# Editing a nanobody against RnfG

The target was the electron transport complex protein RnfG from Bacteroidales, possibly a single domain of it.

Target sequence: MPEKKEITICLGSSCFARGNKKTLQVIQKFIQDHNLEQHVFFHGGHCFGHCEKAPILRINKRIYEQVDSLNVIDILSDEFEGYY

Starting nanobody, numbered sequentially along the chain: QVQLVESGGGLVQSGDSLRLSCTASGRLSDFLHVGWYRQAPGKRRELVADIGIFGNTRYADSVKGRFTISRDNTKDTVYLQMNSLKPEDTAVYYCNAVSLETLEEYWGKGTQVTVSS

Predicted starting complex, target first:
Amino acid sequence: MPEKKEITICLGSSCFARGNKKTLQVIQKFIQDHNLEQHVFFHGGHCFGHCEKAPILRINKRIYEQVDSLNVIDILSDEFEGYY
Amino acid sequence: QVQLVESGGGLVQSGDSLRLSCTASGRLSDFLHVGWYRQAPGKRRELVADIGIFGNTRYADSVKGRFTISRDNTKDTVYLQMNSLKPEDTAVYYCNAVSLETLEEYWGKGTQVTVSS
């Protein structure tokens, strides 16, 4: 059974300031389109100490920096390789 | 502005059950996650349980098997069923939610749970 992944978005003005709505929508759509809901816990968390490299996305123990609506697709495709 | 209102706290004996409710002023589907934190005097606020937009749940190790989080979107309410309560569960329990659209964090005012031995 594939590993469940915890996807954490850093909450805070310097990380995902003003709610990076487009990136969130892309993540949500990716999970829904590939039927990954049962493999994912998607939530917000507080600053990970990387605010100068925001926006920050954490998937399990891996930290991704300067995440936007375009590069997040590549991140998700790599992370969920073999899940769909 | 979202408001979260907790209810269901109280004084109970060790081994008893209690159900907390958190009602949101908006729709629950508008949140990335909704959950419960607790804070005992002199301790840090700690996660108890939360439930995400896809229905997946997360629990602190100290409550696994005893507590169950659930939601009712028709009532915009999240529940925490607390079974087999212990004196160490005594704390103020806070509802917490994060808006999906804005990523703003909201906290309730808290409800006291006291478990006597």

All structures and effects on binding here were a model's predictions, presumably reasonable but never measured.

## 1. Position 50

The first edit was D to V at position 50 in the binder's CDR2, where D had rested against the target's F41. The result was a predicted gain, making this variant the template. V kept that contact, perhaps suiting the ring better in these surroundings. Nearby, binder I53 moved from target Q28 to F42, and binder R58 lost its hydrogen bond to target H43.

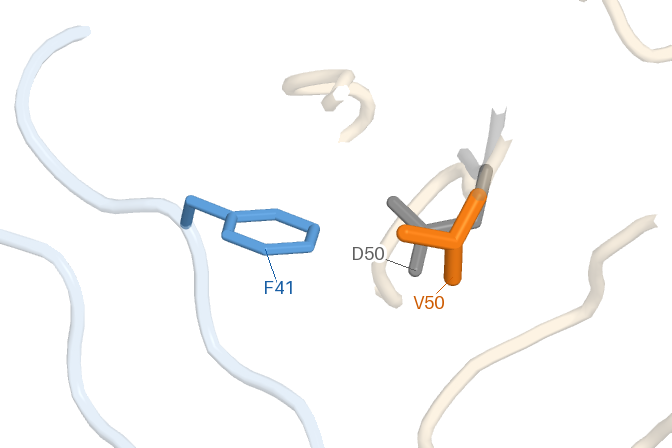
D to V at position 50 beside target F41, with the old side chain gray, the new one orange and target residues blue. Here and below, any dashes link polar atoms that lie close in one sampled model; the description keeps to bonds found in a majority of the models.

## 2. Position 54

Next came F to L at position 54, where the CDR2 ring had touched target Q28, I31, Q32, E37, V40 and F42. A large predicted loss followed. The model could not place the binder reliably, suggesting that L was too small or wrongly shaped for this site between helix and strand.

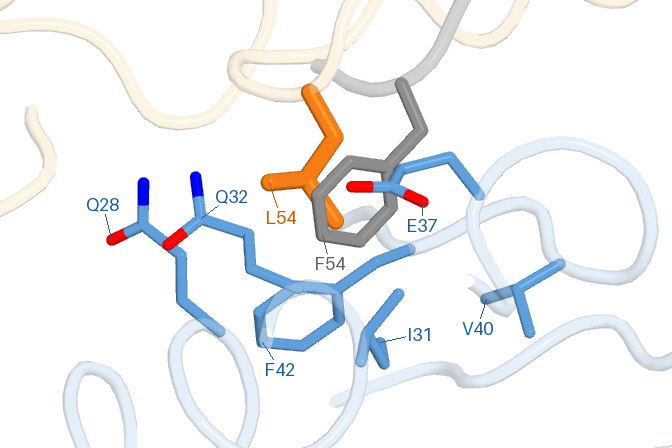
F to L at position 54, with target Q28, I31, Q32, E37, V40 and F42.

## 3. Position 56

This variant carried N to Y at position 56. N had hydrogen-bonded to the backbone of target E37 and V40 and leaned on V40 and F41. The edit gave a predicted loss. Y reached target K4, Q38 and H39 as well, but traded both hydrogen bonds for one to the Q38 backbone. The wider reach apparently did not compensate.

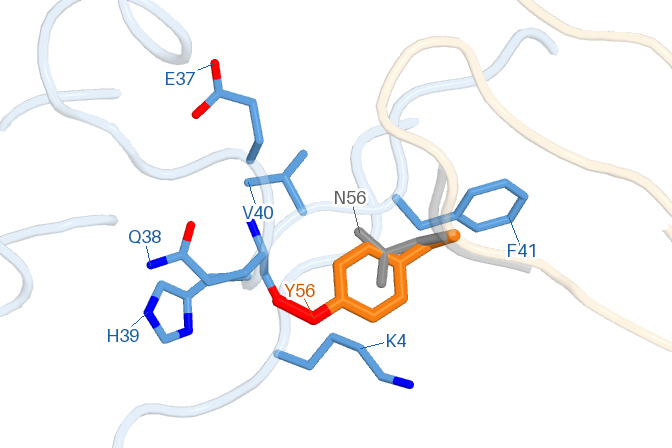
N to Y at position 56, with target K4 and E37 through F41.

## 4. Positions 50 and 56

V to D at position 50, beside target F41, accompanied N to S at position 56, which had bonded to the target backbone. Together they produced a predicted loss. D still touched F41, while S kept the V40 hydrogen bond but lacked the one to E37. Either edit could have contributed.

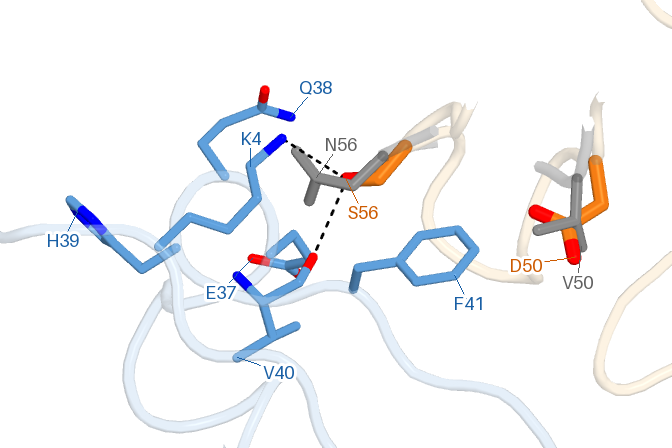
V to D at position 50 and N to S at position 56, with target K4 and E37 through F41.

## 5. Positions 56 and 58

N to L at position 56, again replacing those backbone bonds, came with R to G at position 58. R had formed a salt bridge with target E6 and lain against F41. The pair brought a predicted gain and became the template.

L nestled against target K4, H39, V40 and F41, while G only grazed F41. Binder I53 gained a backbone-to-backbone hydrogen bond with target F42, and binder E105 bonded to target H46. CDR2 may have settled better against the strand, though neither edit could be credited alone.

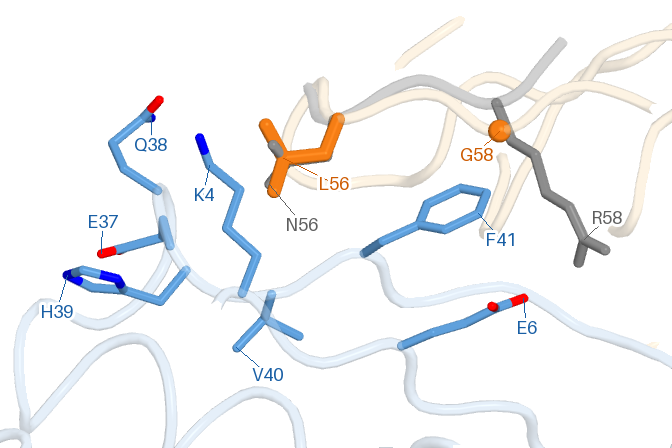
N to L at position 56 and R to G at position 58, with target K4, E6 and E37 through F41.

## 6. Positions 53 and 54

I to Y at position 53 joined F to L at position 54. I had packed and bonded against target F42, and F had occupied the site around I31. The predicted loss was large, and no dependable pose emerged. L54 had done this alone, so little was learned about Y53.

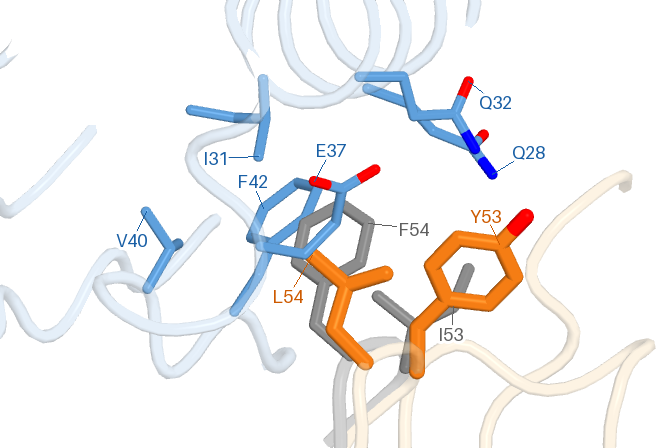
I to Y at position 53 and F to L at position 54, laid onto the earlier pose, with target Q28, I31 and F42.

## 7. Position 56

The edit was L to D at position 56, where L had contacted target K4, H39, V40 and F41. It caused a large predicted loss. D retained only V40 and F41, and binder I53 lost its backbone bond. A charge was probably costly against this largely nonpolar patch.

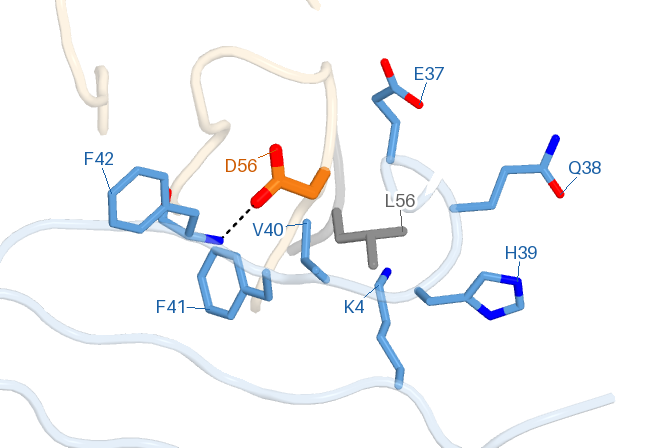
L to D at position 56, with target K4 and E37 through F42.

## 8. Position 103

In CDR3, L to F at position 103 replaced a side chain lying on target F16 and K21. This registered as a predicted loss. F added target L11, N20 and L24, so the contacts did not explain the outcome, although the rigid ring may have fitted awkwardly.

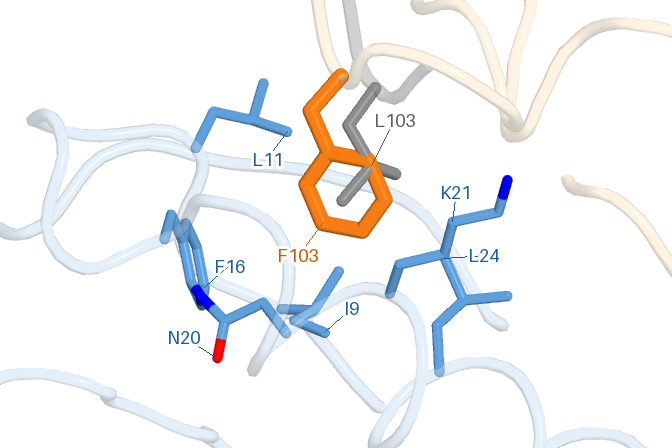
L to F at position 103, with target L11, F16, N20, K21 and L24.

## 9. Position 100

L to I at position 100 altered the CDR3 residue touching target L24. Predicted binding was essentially unchanged, and the template stayed. The isomer also met L24, suggesting that branching mattered little here.

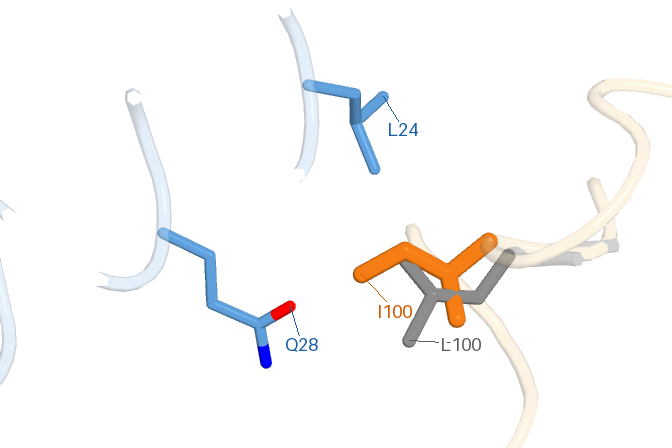
L to I at position 100, with target L24 and Q28.

## 10. Position 50

V to D at position 50 restored the starting residue, where V now touched target F41 and H43. A predicted gain made this the new template. D kept both contacts and hydrogen-bonded to H43, while binder I53 regained target Q28.

The reversal of the first result suggested that neighbors mattered. Binder R58 had originally supplied a hydrogen bond to H43, and its removal may have left that role open to D50.

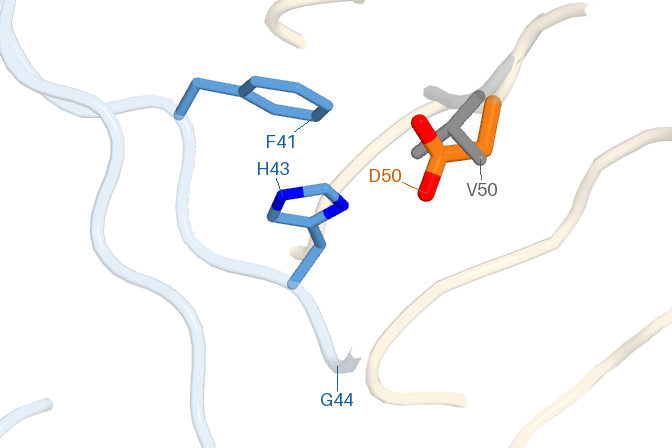
V to D at position 50, with target F41, H43 and G44.

## 11. Position 104

E to Q at position 104 removed a CDR3 charge that had no persistent target contact. The prediction hardly moved, and the edit was not kept. Q also lacked a stable partner, which likely explained the indifference.

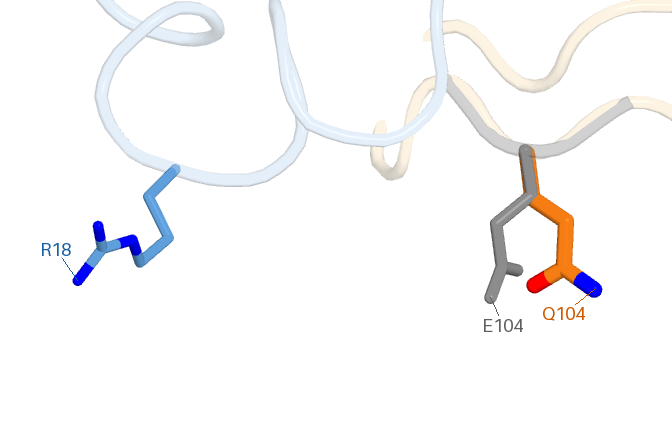
E to Q at position 104, with target R18.

## 12. Positions 53 and 103

This variant combined I to H at position 53 with L to Y at position 103. I had touched target Q28 and F42, and L had touched I9 and F16. There was a large predicted loss, leaving the binder's placement uncertain. Both edits put polar rings into aliphatic positions, and either might have been responsible.

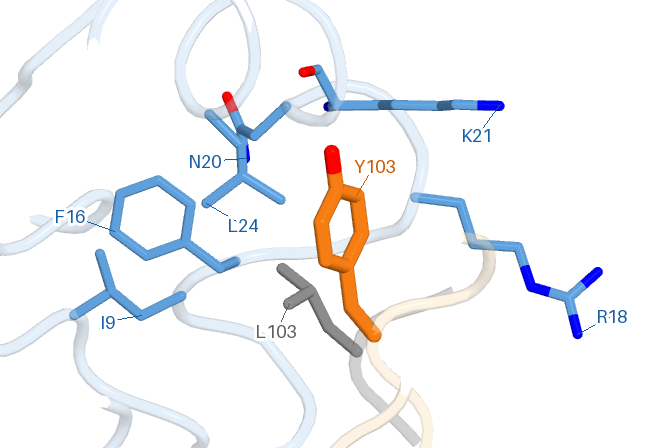
L to Y at position 103, laid onto the earlier pose, with target I9, F16, K21 and L24.

## 13. Position 103

L to N at position 103 changed the same contact with target I9 and F16. The outcome was a large predicted loss. N touched F16 and K21 but not I9, and binder H33, L56 and L100 each lost a contact. An amide was probably a poor partner for these hydrophobic side chains.

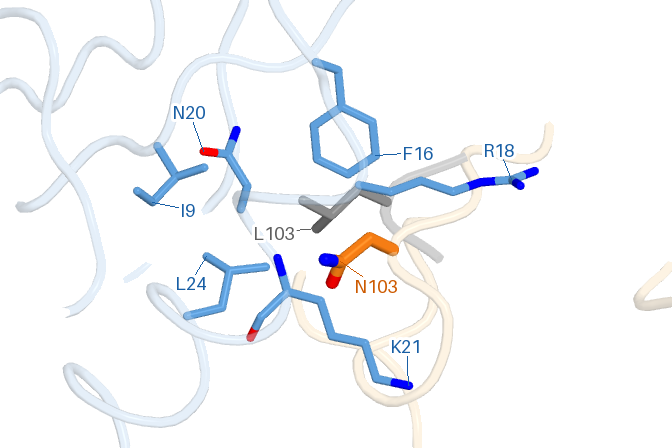
L to N at position 103, with target I9, F16, K21 and L24.

## 14. Positions 50 and 56

D to E at position 50 was paired with L to V at position 56. D had bonded to target H43 beside F41, and L had covered H39, V40 and F41. The variant suffered a large predicted loss. E kept the hydrogen bond but no longer packed against H43, V exchanged H39 for Q38, and binder I53 lost its backbone bond. CDR2 may have shifted, through either edit.

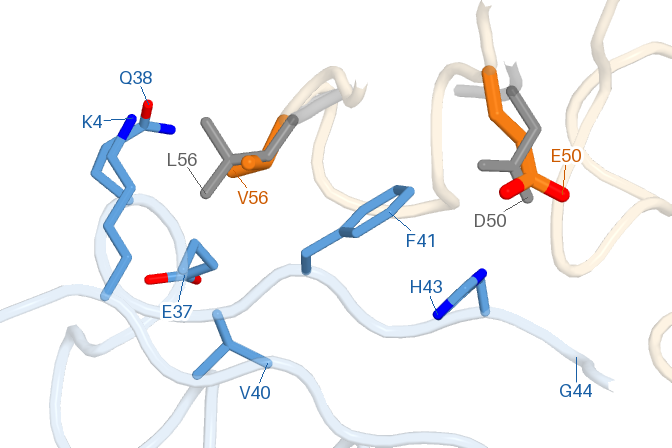
D to E at position 50 and L to V at position 56, with target Q38, V40, F41 and H43.

## 15. Position 50

D to E at position 50 was then tried alone, at the contact with target F41 and H43. That sufficed for a large predicted loss. E preserved both contacts and the hydrogen bond, so these offered no explanation. Its extra methylene may have strained the fit.

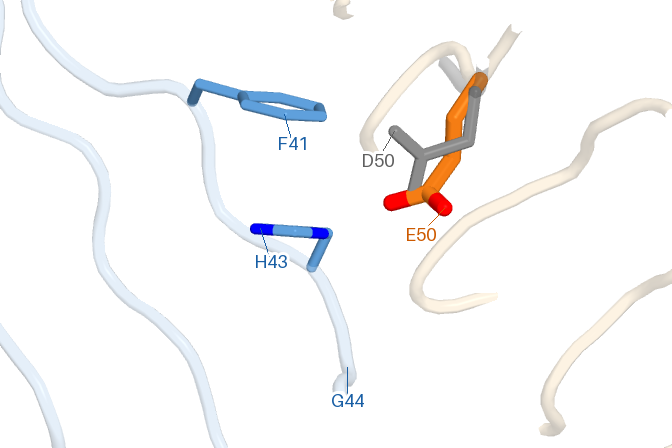
D to E at position 50, with target F41, H43 and G44.

## 16. Positions 54 and 58

F to K at position 54 came with G to W at position 58. F had sat among target I31, E37, V40 and F42, while G had merely brushed F41. The model returned a large predicted loss and no trustworthy pose. A buried charge or the added bulk could each have been the cause.

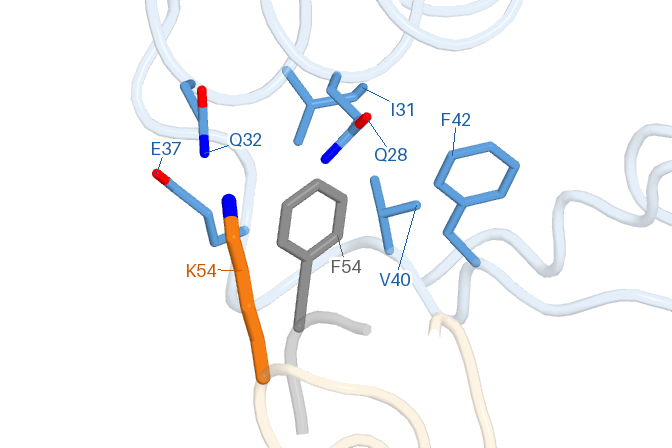
F to K at position 54, laid onto the earlier pose, with target I31, E37, V40 and F42.

## 17. Positions 54 and 102

F to W at position 54, in that same site, accompanied T to I at position 102, which had no lasting target contact. A large predicted loss resulted, with the pose unresolved. W may have been too big, although I102 was never tested separately.

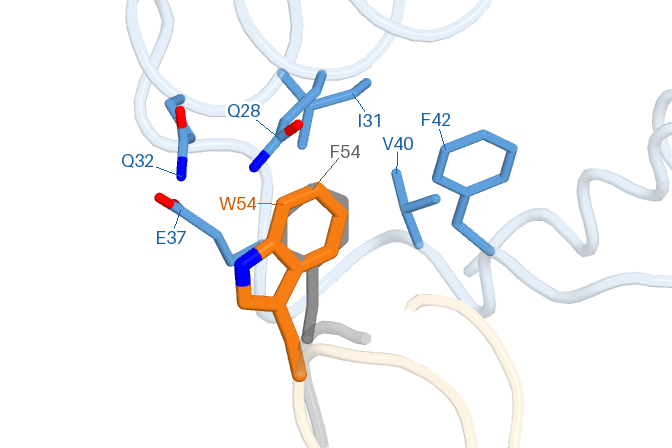
F to W at position 54, with target I31, E37, V40 and F42.

## 18. Positions 51 and 103

The edits were I to A at position 51, which had scarcely reached target F41, and L to Y at position 103, against I9 and F16. They gave a large predicted loss without a reliable pose. Y103 was suspect after the loss with F there, but A51 might also have weakened the binder's own packing.

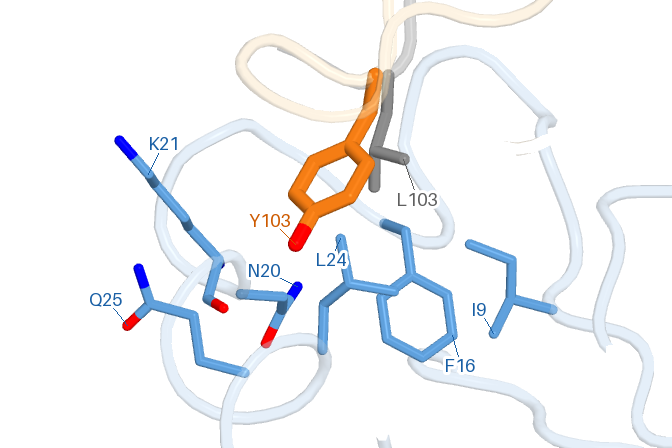
L to Y at position 103, laid onto the earlier pose, with target I9, F16, K21 and L24.

## 19. Position 57

T to Q at position 57 changed a CDR2 residue in only marginal contact with target F41. It led to a predicted loss. Q was equally peripheral, leaving the result unexplained by contacts.

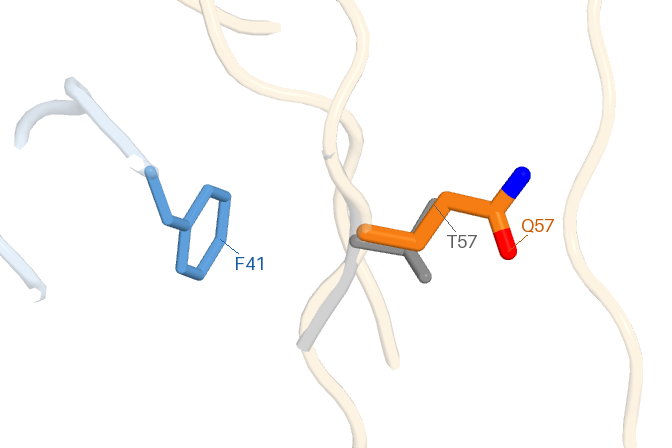
T to Q at position 57, with target F41.

## What the predictions favored

The best design was variant 10: QVQLVESGGGLVQSGDSLRLSCTASGRLSDFLHVGWYRQAPGKRRELVADIGIFGLTGYADSVKGRFTISRDNTKDTVYLQMNSLKPEDTAVYYCNAVSLETLEEYWGKGTQVTVSS

It differed from the start only by N to L at position 56 and R to G at position 58, yet showed a large predicted gain and a confidently modelled interface.

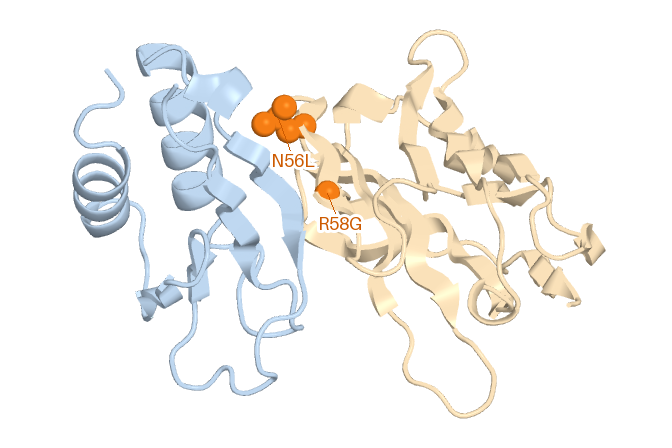
The final complex, with the target pale blue, the binder pale orange and side chains differing from the start as orange spheres.

Along the target's strand from V40 to H43, the predictions favored F at binder position 54, I at 53, and hydrophobic L at 56 together with G at 58. In that setting, position 50 did best with short, acidic D bonding to target H43.

In CDR3, they favored L103 against target I9 and F16, and either L or I at 100 against target L24. Binder L32, H33, V98, E101 and E105 also contacted the target, including a salt bridge from E101 to target K21, but were never varied.

The predictions argued against replacing binder F54, and against E at 50, D or Y at 56, Q at 57, and a ring or amide at 103. Side chains that fitted their sites appeared to matter more than ones that simply reached further.